Biochemist: One phenylalanine catches my eye here: it lies exposed on a strand, surrounded by lysines and arginines. The target is the bacterial large ribosomal subunit protein uL22, and the binder is a minibinder of 74 residues.
Target sequence: MEVRAKLRFVRMGPRKARLVADLIRGKGSEEAVNILRFTQKAAAKIISKLLKSAIANATQKKSIDIDRLYVKQITVDQGPMMKRFMPRALGRATTIRKKTSHIQIVLDEK
Starting binder sequence: GSPGILEAYFRLEDSDGEVIEFDLRYDLDNEELRAELRVALKIIVELAAEYYGKESEEYKEVVKQVNKILKLLQ

Here is the predicted structure of the unmutated complex.
């Protein structure tokens, strides 16, 4: 009984997102929420919202006790590199290449 | 034609200058991708509420952008 949640196209380098993802891999769902709450990183805010979406789906649709849920898997994959055309003064323009990340959380019952 | 590819950009910046950005690209002809997009839009609205407060003009503008996209999913 796995529950999955995915968020793609976040403009964040995968390495930065993985540092936060590593903090919650294997943790119980309530512990993971607390870890993310006190992690002062943009990635933690994003991953927290995604985790809470997965928890709500598990508890509401499958009637799974939150105490039985844990983060079985969390993965961060590199998404497409987004090219942005940034205008500069006096007709000069710069191409900015920014990495994106695709984040997936899998919850399971203990 | 078909609805095609949705491309949407969101940038959220808090009072400390921290920035979260999304470069959404979704094929609206795919029902699973439309469902995924709805989740992403909900998260963006929730982050905007946290960053700006629901009373702010910045939050209201994010909601306006999201609602335009949601109408494409009807």
């Amino acid at each position: 009984m796995e529950v999955r949640a995915k968020l793609r196209f976040v403009r964040m380098g995968p390495r930065k997102a993985r540092l936060v993802a590593d903090l919650i891999r294997g943790k119980g769902s309530e512990e993971a929420v607390n870890i993310l709450r006190f992690t002062q990183k943009a990635a933690a805010k994003i991953i927290s919202k995604l985790l809470k979406s997965a928890i709500a789906n598990a508890t509401q649709k499958k009637s799974i006790d939150i105490d039985r849920l844990y983060v079985k898997q969390i993965t961060v994959d590199q998404g497409p590199m987004m090219k942005r055309f940034m205008p500069r003064a006096l007709g000069r323009a710069t191409t900015i290449r920014k990495k994106t990340s695709h984040i997936q959380i899998v919850l399971d019952e203990k | 034609g078909s609805p095609g590819i949705l491309e949407a950009y969101f940038r959220l910046e808090d009072s400390d200058g921290e920035v979260i950005e999304f470069d959404l690209r979704y094929d609206l002809d795919n029902e699973e991708l439309r469902a995924e997009l709805r989740v992403a839009l909900k998260i963006i609205v929730e982050l905007a509420a946290e960053y700006y407060g629901k009373e702010s003009e910045e939050y209201k503008e994010v909601v306006k952008q999201v609602n335009k996209i949601l109408k494409l999913l009807q």
What does the starting design do with that patch?

Structural biologist: The phenylalanine is the target's Phe9. The binder's strand 2 runs beside it, with Arg25 and Tyr26 packing on its ring and Phe22 reaching the neighboring Leu7 and Val10. Acidic residues meet the basic surroundings: Glu21 and Asp23 pair with the target's Arg11, Glu36 on helix 1 with Arg8, and Glu50 with Lys49. Ile20 and Ile43 add greasy contacts at either side. Everything here is modelled: a computer predicts the complexes and scores their interfaces to estimate binding changes, and nothing has been measured.

Biochemist: Start with the charges. Does Glu21→Gln on strand 2, together with Glu36→Gln on helix 1, weaken or strengthen binding to the target?

Structural biologist: It weakens it, by a large predicted margin, so the reference stays. Glu21 pairs with the target's Arg11 through both backbone and side chain, and Glu36 forms a salt bridge with Arg8. The candidate's predicted pose is too uncertain to read new contacts. Glutamine is similar in size but uncharged, so losing one or both salt bridges may be the cause; the pair can't say which.

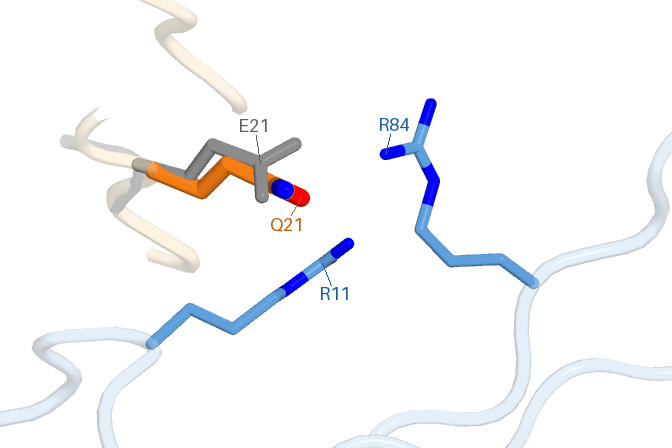
Close-up of Glu21→Gln beside the target's Arg11 and Arg84, with the old side chain gray, the new one orange and the target's residues blue. Throughout, dashed lines are the polar contacts of just the one model drawn; only those that persist from model to model count as bonds in the text.

Biochemist: Now the greasy contacts. I'd welcome your opinion on whether Phe22→Tyr on strand 2 with Ile43→Val on helix 1 pushes the affinity of the binder up or down.

Structural biologist: Down, and far down, in the prediction; the reference is unchanged. Phe22 packs on the target's Leu7 and Val10, while Ile43 covers Leu7, Lys49 and Leu50. No trustworthy pose replaces those contacts. Tyrosine brings a polar hydroxyl to a nonpolar spot and valine is smaller than isoleucine, so either could plausibly hurt.

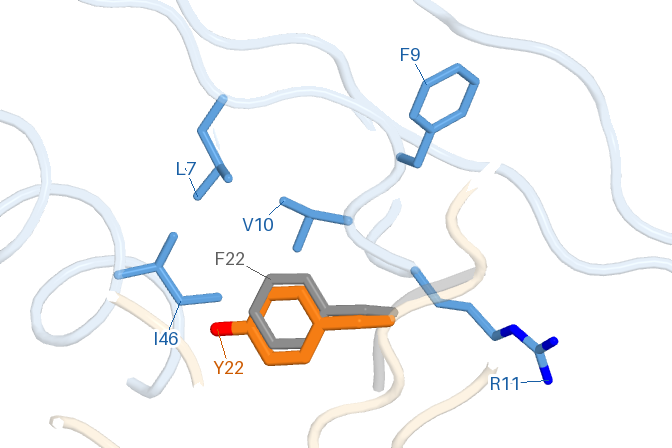
Close-up of Phe22→Tyr, laid onto the earlier pose, near the target's Leu7, Phe9, Val10, Arg11 and Ile46.

Biochemist: I need a binder at least as good as the reference. Does the candidate with Arg25→Phe on strand 2 and Leu33→Glu on helix 1 clear that bar?

Structural biologist: Yes, and it is predicted to surpass it plainly, so both substitutions carry forward. Residue 25 packs on the target's Phe9 before and after, but now as one aromatic ring against another. Leu33 has only a marginal contact with the target's Arg8; Glu33 forms a salt bridge with it. Better matched chemistry at both places is a reasonable inference, though their shares are unknown.

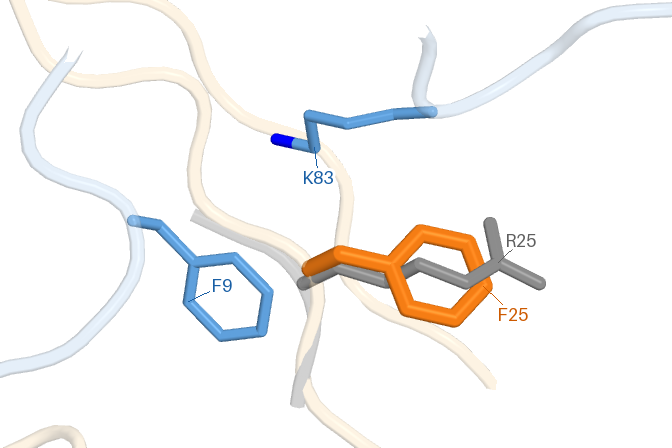
Close-up of Arg25→Phe with the target's Phe9 and Lys83.

Biochemist: With Phe25 and Glu33 in the reference, take three substitutions: Glu7→His on strand 1, and Phe22→Asp and Tyr26→His on strand 2. Weaker or stronger?

Structural biologist: Weaker, by a wide margin in the model, and none is kept. Glu7 has no steady contact to lose. Phe22 packs on the target's Leu7 and Val10, and Tyr26 on Phe9; the new pose is too unsure to show what becomes of them. A charged aspartate suits a greasy contact poorly, which may contribute, but the three changes can't be separated.

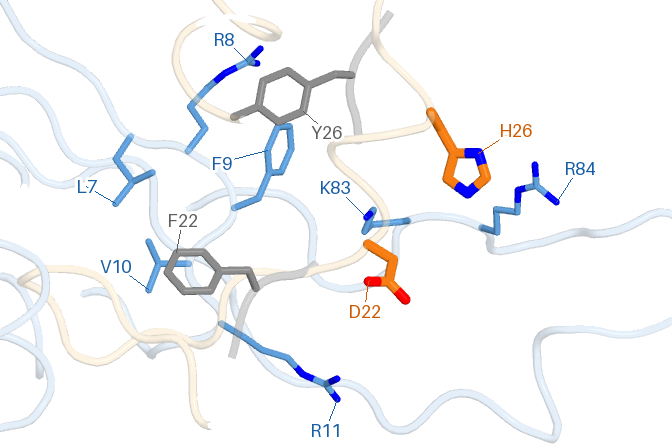
Close-up of Phe22→Asp and Tyr26→His, laid onto the earlier pose, with the target's Leu7, Arg8, Phe9, Val10, Arg11, Lys83 and Arg84.

Biochemist: Could Val39→Asn and Glu50→Tyr, both on helix 1, give the binder a tighter hold on the target?

Structural biologist: No, a much looser hold is predicted, and the reference stands. Position 39 only grazes the target's Lys6 and Ser53, with valine or asparagine alike. At position 50 the change is clearer: Glu50 has a salt bridge with Lys49, whereas Tyr50 packs on Lys45 instead. Losing a negative charge among lysines may explain the drop, though Asn39 can't be excluded.

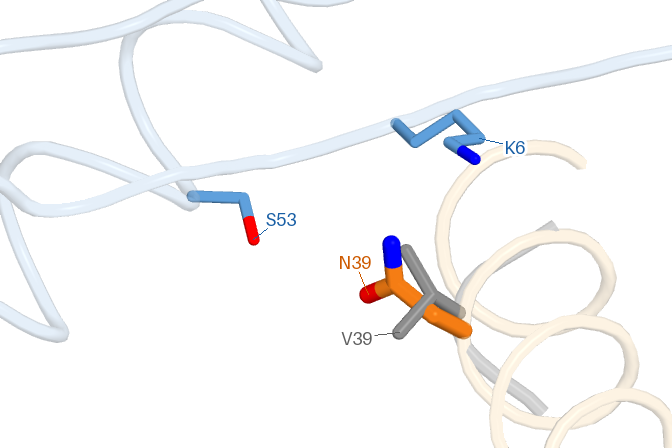
Close-up of Val39→Asn with the target's Lys6 and Ser53.

Biochemist: Next come three positions on strand 2: Glu18→His, Phe22→Leu and Phe25→Arg. Do they weaken or strengthen binding?

Structural biologist: Neither; predicted binding is about level, and the reference is retained. Glu18 hydrogen-bonds to the backbone of the target's Ala42 and pairs with Lys45, and His18 loses both. Leu22 still packs on Leu7 and Val10, and Arg25 still packs on Phe9. Elsewhere, the binder's Tyr9 gains packing on Arg11 and Glu50 a salt bridge with Lys45. Those gains may offset the loss at position 18.

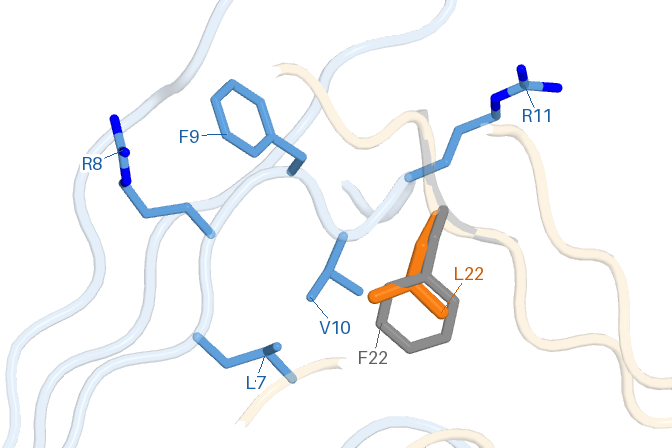
Close-up of Phe22→Leu with the target's Leu7, Arg8, Phe9, Val10 and Arg11.

Biochemist: I'd like your view on Ala8→Arg on strand 1 with Glu50→Asp on helix 1. Does the pair push the affinity up or down?

Structural biologist: Up, plainly, by the prediction, and both enter the reference. The binder's residue 8 has no steady target contact as alanine or as arginine. Asp50 keeps the salt bridge with the target's Lys49 on a shorter side chain. Glu18 even loses its hydrogen bond to Ala42's backbone, so the listed contacts don't explain the gain.

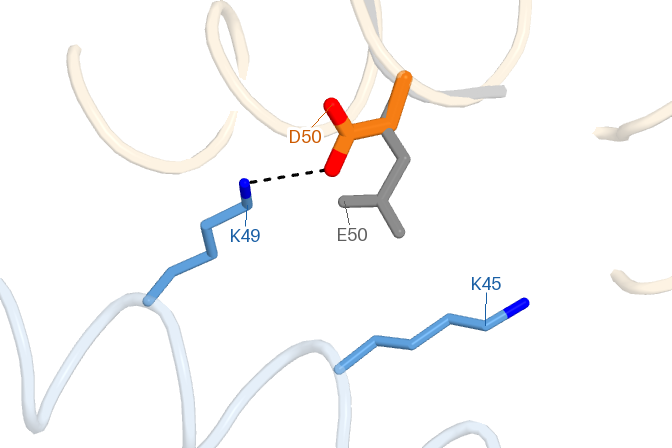
Close-up of Glu50→Asp with the target's Lys45 and Lys49.

Biochemist: So the reference now has Arg8, Phe25, Glu33 and Asp50. Does a candidate with Glu36→Gln and Leu47→Tyr, both on helix 1, at least equal it?

Structural biologist: No, it falls far short in the prediction, and the reference remains. Glu36 holds the target's Arg8 by a salt bridge, and Leu47 packs on Lys45 and Lys49. The candidate offers no dependable pose to compare. Glutamine can't keep a salt bridge, a plausible reason for the loss, but the bulkier, more polar Tyr47 may share the blame.

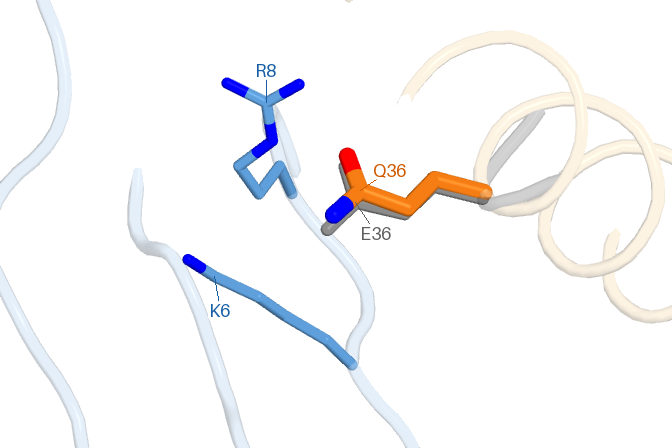
Close-up of Glu36→Gln, laid onto the earlier pose, with the target's Lys6 and Arg8.

Biochemist: Weaker or stronger: the binder with Tyr9→Asn on strand 1 and Glu21→Tyr and Asp23→Glu on strand 2?

Structural biologist: Weaker, by a large predicted margin; the reference keeps its residues. Asn9 gives up packing on the target's Arg11 and only grazes Arg84. Tyr21 keeps the backbone hydrogen bond and packing with Arg11 but loses the salt bridge. Glu23 holds its earlier links to Phe9 and Arg11 and adds one to Arg84. The missing polar side-chain link at position 21 may outweigh that addition, though Asn9 changes too.

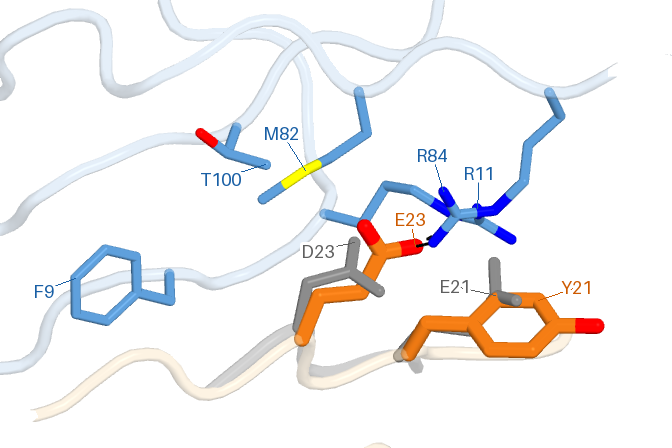
Close-up of Asp23→Glu and Glu21→Tyr with the target's Phe9, Arg11, Met82, Arg84 and Thr100.

Biochemist: Could Glu36→Asp and Glu46→Asn on helix 1 give a tighter hold?

Structural biologist: No, the predicted hold is much looser, and neither is adopted. Glu36 pairs with the target's Arg8 and Glu46 packs on Lys49, but the new arrangement is too uncertain to interpret. Asp36 keeps the charge on a shorter side chain, so reach could be the problem; Asn46 gives up a charge near a lysine. The two effects stay entangled.

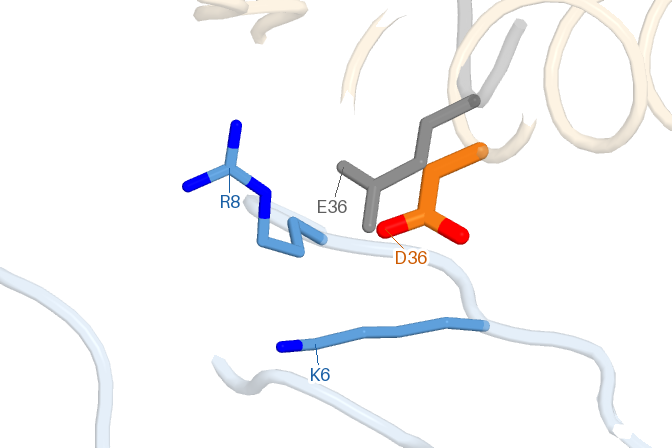
Close-up of Glu36→Asp with the target's Lys6 and Arg8.

Biochemist: What about Tyr9→Phe on strand 1 with Tyr51→Gln on helix 1? Is binding weakened or strengthened?

Structural biologist: Neither, as far as the model can tell, and the reference stays put. The binder's Phe9 still packs on the target's Arg11 and also touches Arg84. Gln51 nearly loses Tyr51's packing on Lys45, and Glu18 lets go of that lysine too, while Asp23 gains packing on Arg11. An aromatic ring at position 9 seems enough for that contact, with gains and losses roughly balancing.

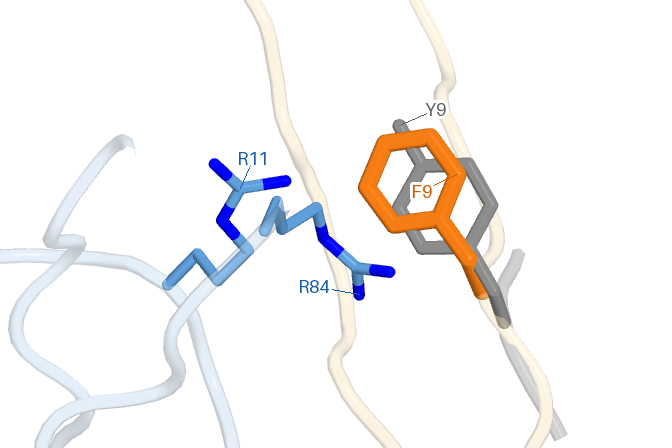
Close-up of Tyr9→Phe with the target's Arg11 and Arg84.

Biochemist: Two more on strand 2: Glu21→Arg and Phe25→Ile. Which way does the affinity move, up or down?

Structural biologist: Down, and strongly, in the prediction, so the reference is unchanged. Arg21 keeps the backbone hydrogen bond to the target's Arg11 but places like charge beside it where a salt bridge had been. Ile25 still packs on Phe9 and adds Met82, while Glu18 loses packing on Lys45. Charge repulsion at position 21 is a likely contributor, though Ile25 also gives up the aromatic ring.

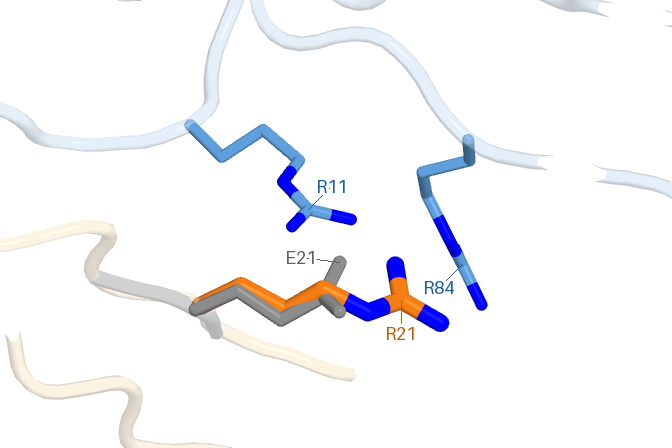
Close-up of Glu21→Arg with the target's Arg11 and Arg84.

Biochemist: Would a candidate carrying Glu36→Asn and Leu47→Phe on helix 1 be at least as good as the reference?

Structural biologist: No, the model puts it far below, and the reference holds. The contacts at stake are Glu36's salt bridge with the target's Arg8 and Leu47's packing on Lys45 and Lys49. Their replacements can't be read from so doubtful a pose. Asn36 is both shorter and uncharged, which fits a lost salt bridge, but Phe47 is not cleared.

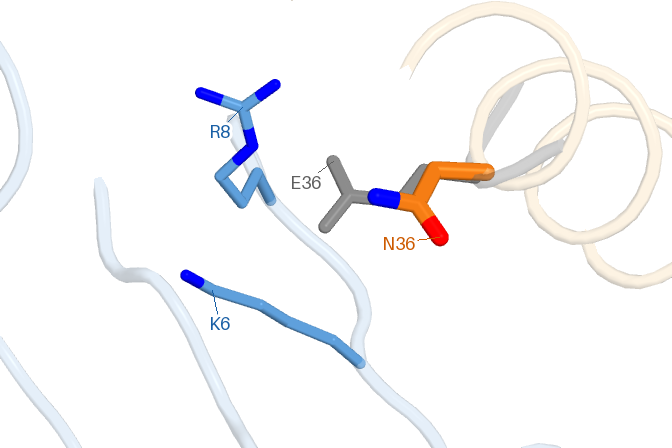
Close-up of Glu36→Asn, laid onto the earlier pose, with the target's Lys6 and Arg8.

Biochemist: Consider Ile20→Asp and Phe25→Leu on strand 2 with Val39→Thr on helix 1. Is that binder weaker or stronger?

Structural biologist: Weaker, with a large predicted drop, and all three are left out. Ile20 packs on the target's Ala42 and Ile46, Phe25 packs on Phe9, and Val39 makes only slight contact with Lys6 and Ser53. The model settles on no reliable replacement pose. A charged Asp20 facing nonpolar side chains is a plausible culprit, but Leu25 also removes a ring, so blame can't be assigned.

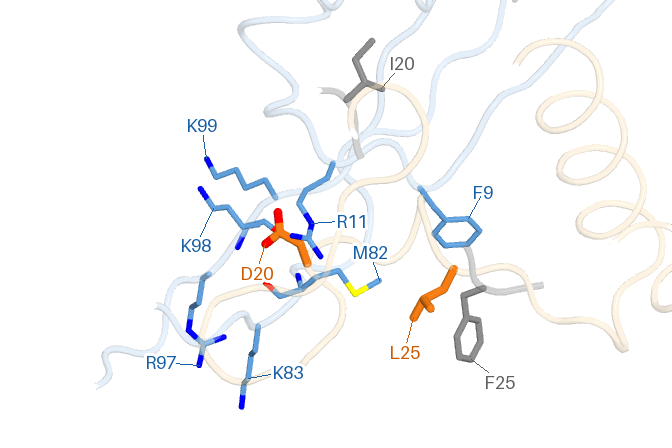
Close-up of Phe25→Leu and Ile20→Asp, laid onto the earlier pose, with the target's Phe9, Arg11, Met82, Lys83, Arg97, Lys98 and Lys99.

Biochemist: Could Ser2→Pro in the leading loop, Glu21→Gln on strand 2 and Gln65→Arg on helix 2 together tighten the hold?

Structural biologist: Yes, a plainly tighter hold is predicted, and all three join the reference. Positions 2 and 65 have no steady target contact before or after. Gln21 keeps the backbone hydrogen bond and packing with the target's Arg11, and a hydrogen bond replaces the salt bridge. So a neutral polar side chain can serve here, but the contacts don't show why the trio is better.

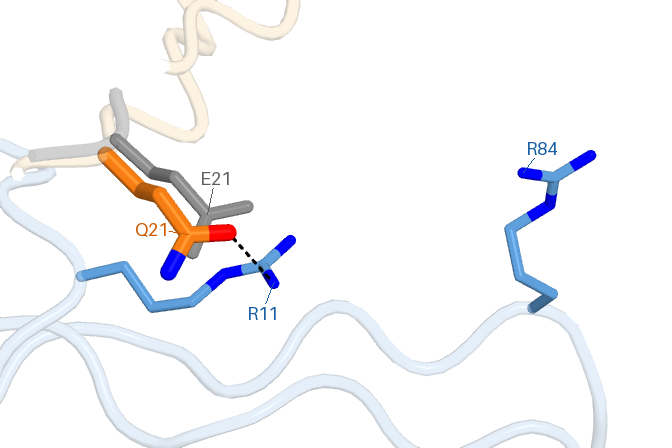
Close-up of Glu21→Gln with the target's Arg11 and Arg84.

Biochemist: From that reference, does Glu18→Ala with Gln21→Glu, both on strand 2, weaken or strengthen binding?

Structural biologist: It weakens it greatly, according to the prediction, and the reference keeps Glu18 and Gln21. Ala18 loses packing on the target's Ala42 and Lys45 and the salt bridge with Lys45. Glu21 restores its salt bridge with Arg11, and Tyr26 gains a hydrogen bond to Arg8's backbone, yet neither rescues the candidate. The loss at position 18 may matter, but His18 lost similar contacts in a candidate that held level, so the cause remains open.

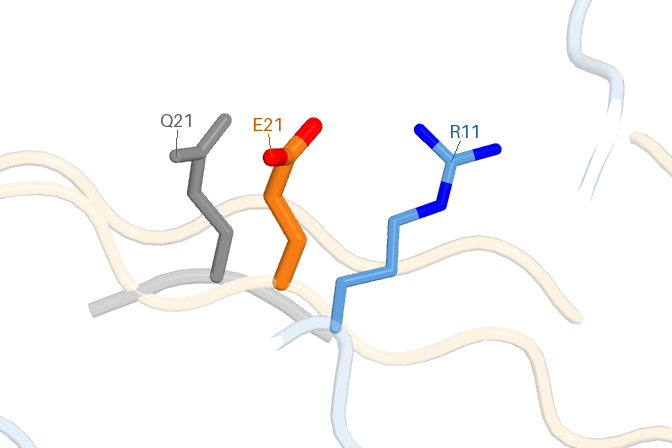
Close-up of Gln21→Glu with the target's Arg11.

Biochemist: And Gln21→Val with Tyr26→Arg, again on strand 2: does the affinity go up or down?

Structural biologist: Down, by a large predicted margin, so neither is taken up. Gln21 hydrogen-bonds to the target's Arg11 through backbone and side chain, and Tyr26 packs on Phe9; the candidate's pose is too shaky to trace either. Valine's side chain can't hydrogen-bond, and Arg26 adds positive charge to a basic neighborhood. Either may be responsible.

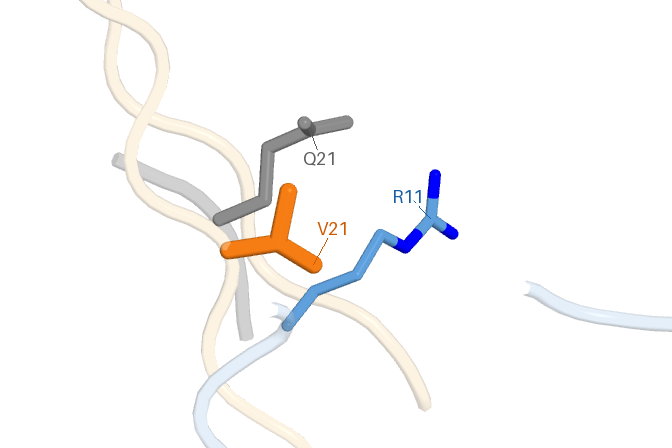
Close-up of Gln21→Val, laid onto the earlier pose, with the target's Arg11.

Biochemist: Which design is best overall, then?

Structural biologist: The reference with Pro2, Arg8, Gln21, Phe25, Glu33, Asp50 and Arg65. It is predicted to bind far better than the starting design, with a confident modelled interface.
Final binder sequence: GPPGILERYFRLEDSDGEVIQFDLFYDLDNEEERAELRVALKIIVELAADYYGKESEEYKEVVKRVNKILKLLQ

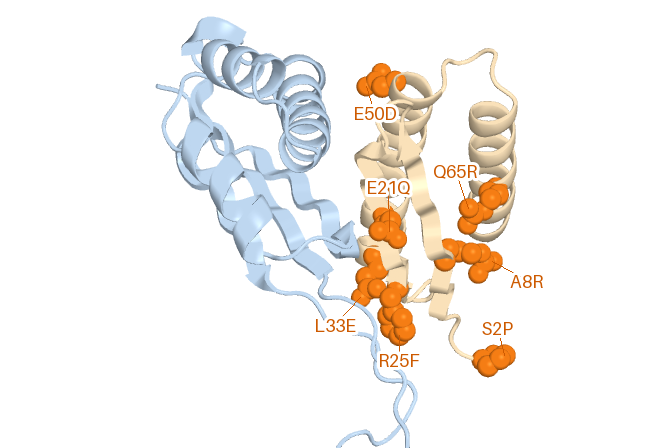
The whole final complex, with the target pale blue, the binder pale orange and the side chains that differ from the start shown as orange spheres.

Biochemist: What does this target want from a binder?

Structural biologist: The predictions favor greasy side chains framed by acidic ones. On strand 2, Phe22 covers the target's Leu7 and Val10, and Phe25 and Tyr26 cover Phe9. Leucine at 22 and arginine at 25 appear together in a candidate that holds level, so neither ring is strictly required. Ile20 and Ile43 fill the nonpolar contacts around Ala42, Ile46 and Leu50. It looks wise to avoid aspartate at 20 or 22, though each was tested only in company.

For charge, keep glutamate at 36 facing the target's Arg8: glutamine, aspartate and asparagine all appear in much weaker candidates, always with a second change. Glu33 supports the same arginine. Position 50 favors a short or long acid toward Lys49, not tyrosine. At position 21, facing Arg11, glutamate and glutamine can both serve, while arginine, tyrosine and valine accompany large losses. Keep Asp23, which also engages Arg11, and an aromatic residue at position 9. Glu18 is a sensible partner for Lys45, but the evidence there is mixed.

Finally, the gains that came with changes at positions 2, 8 and 65 lack a contact-based explanation, so they are weaker lessons than the pattern at the interface: rings and aliphatics on the greasy strip, acids or a well-placed amide toward the basic residues, and no added positive charge beside Arg11.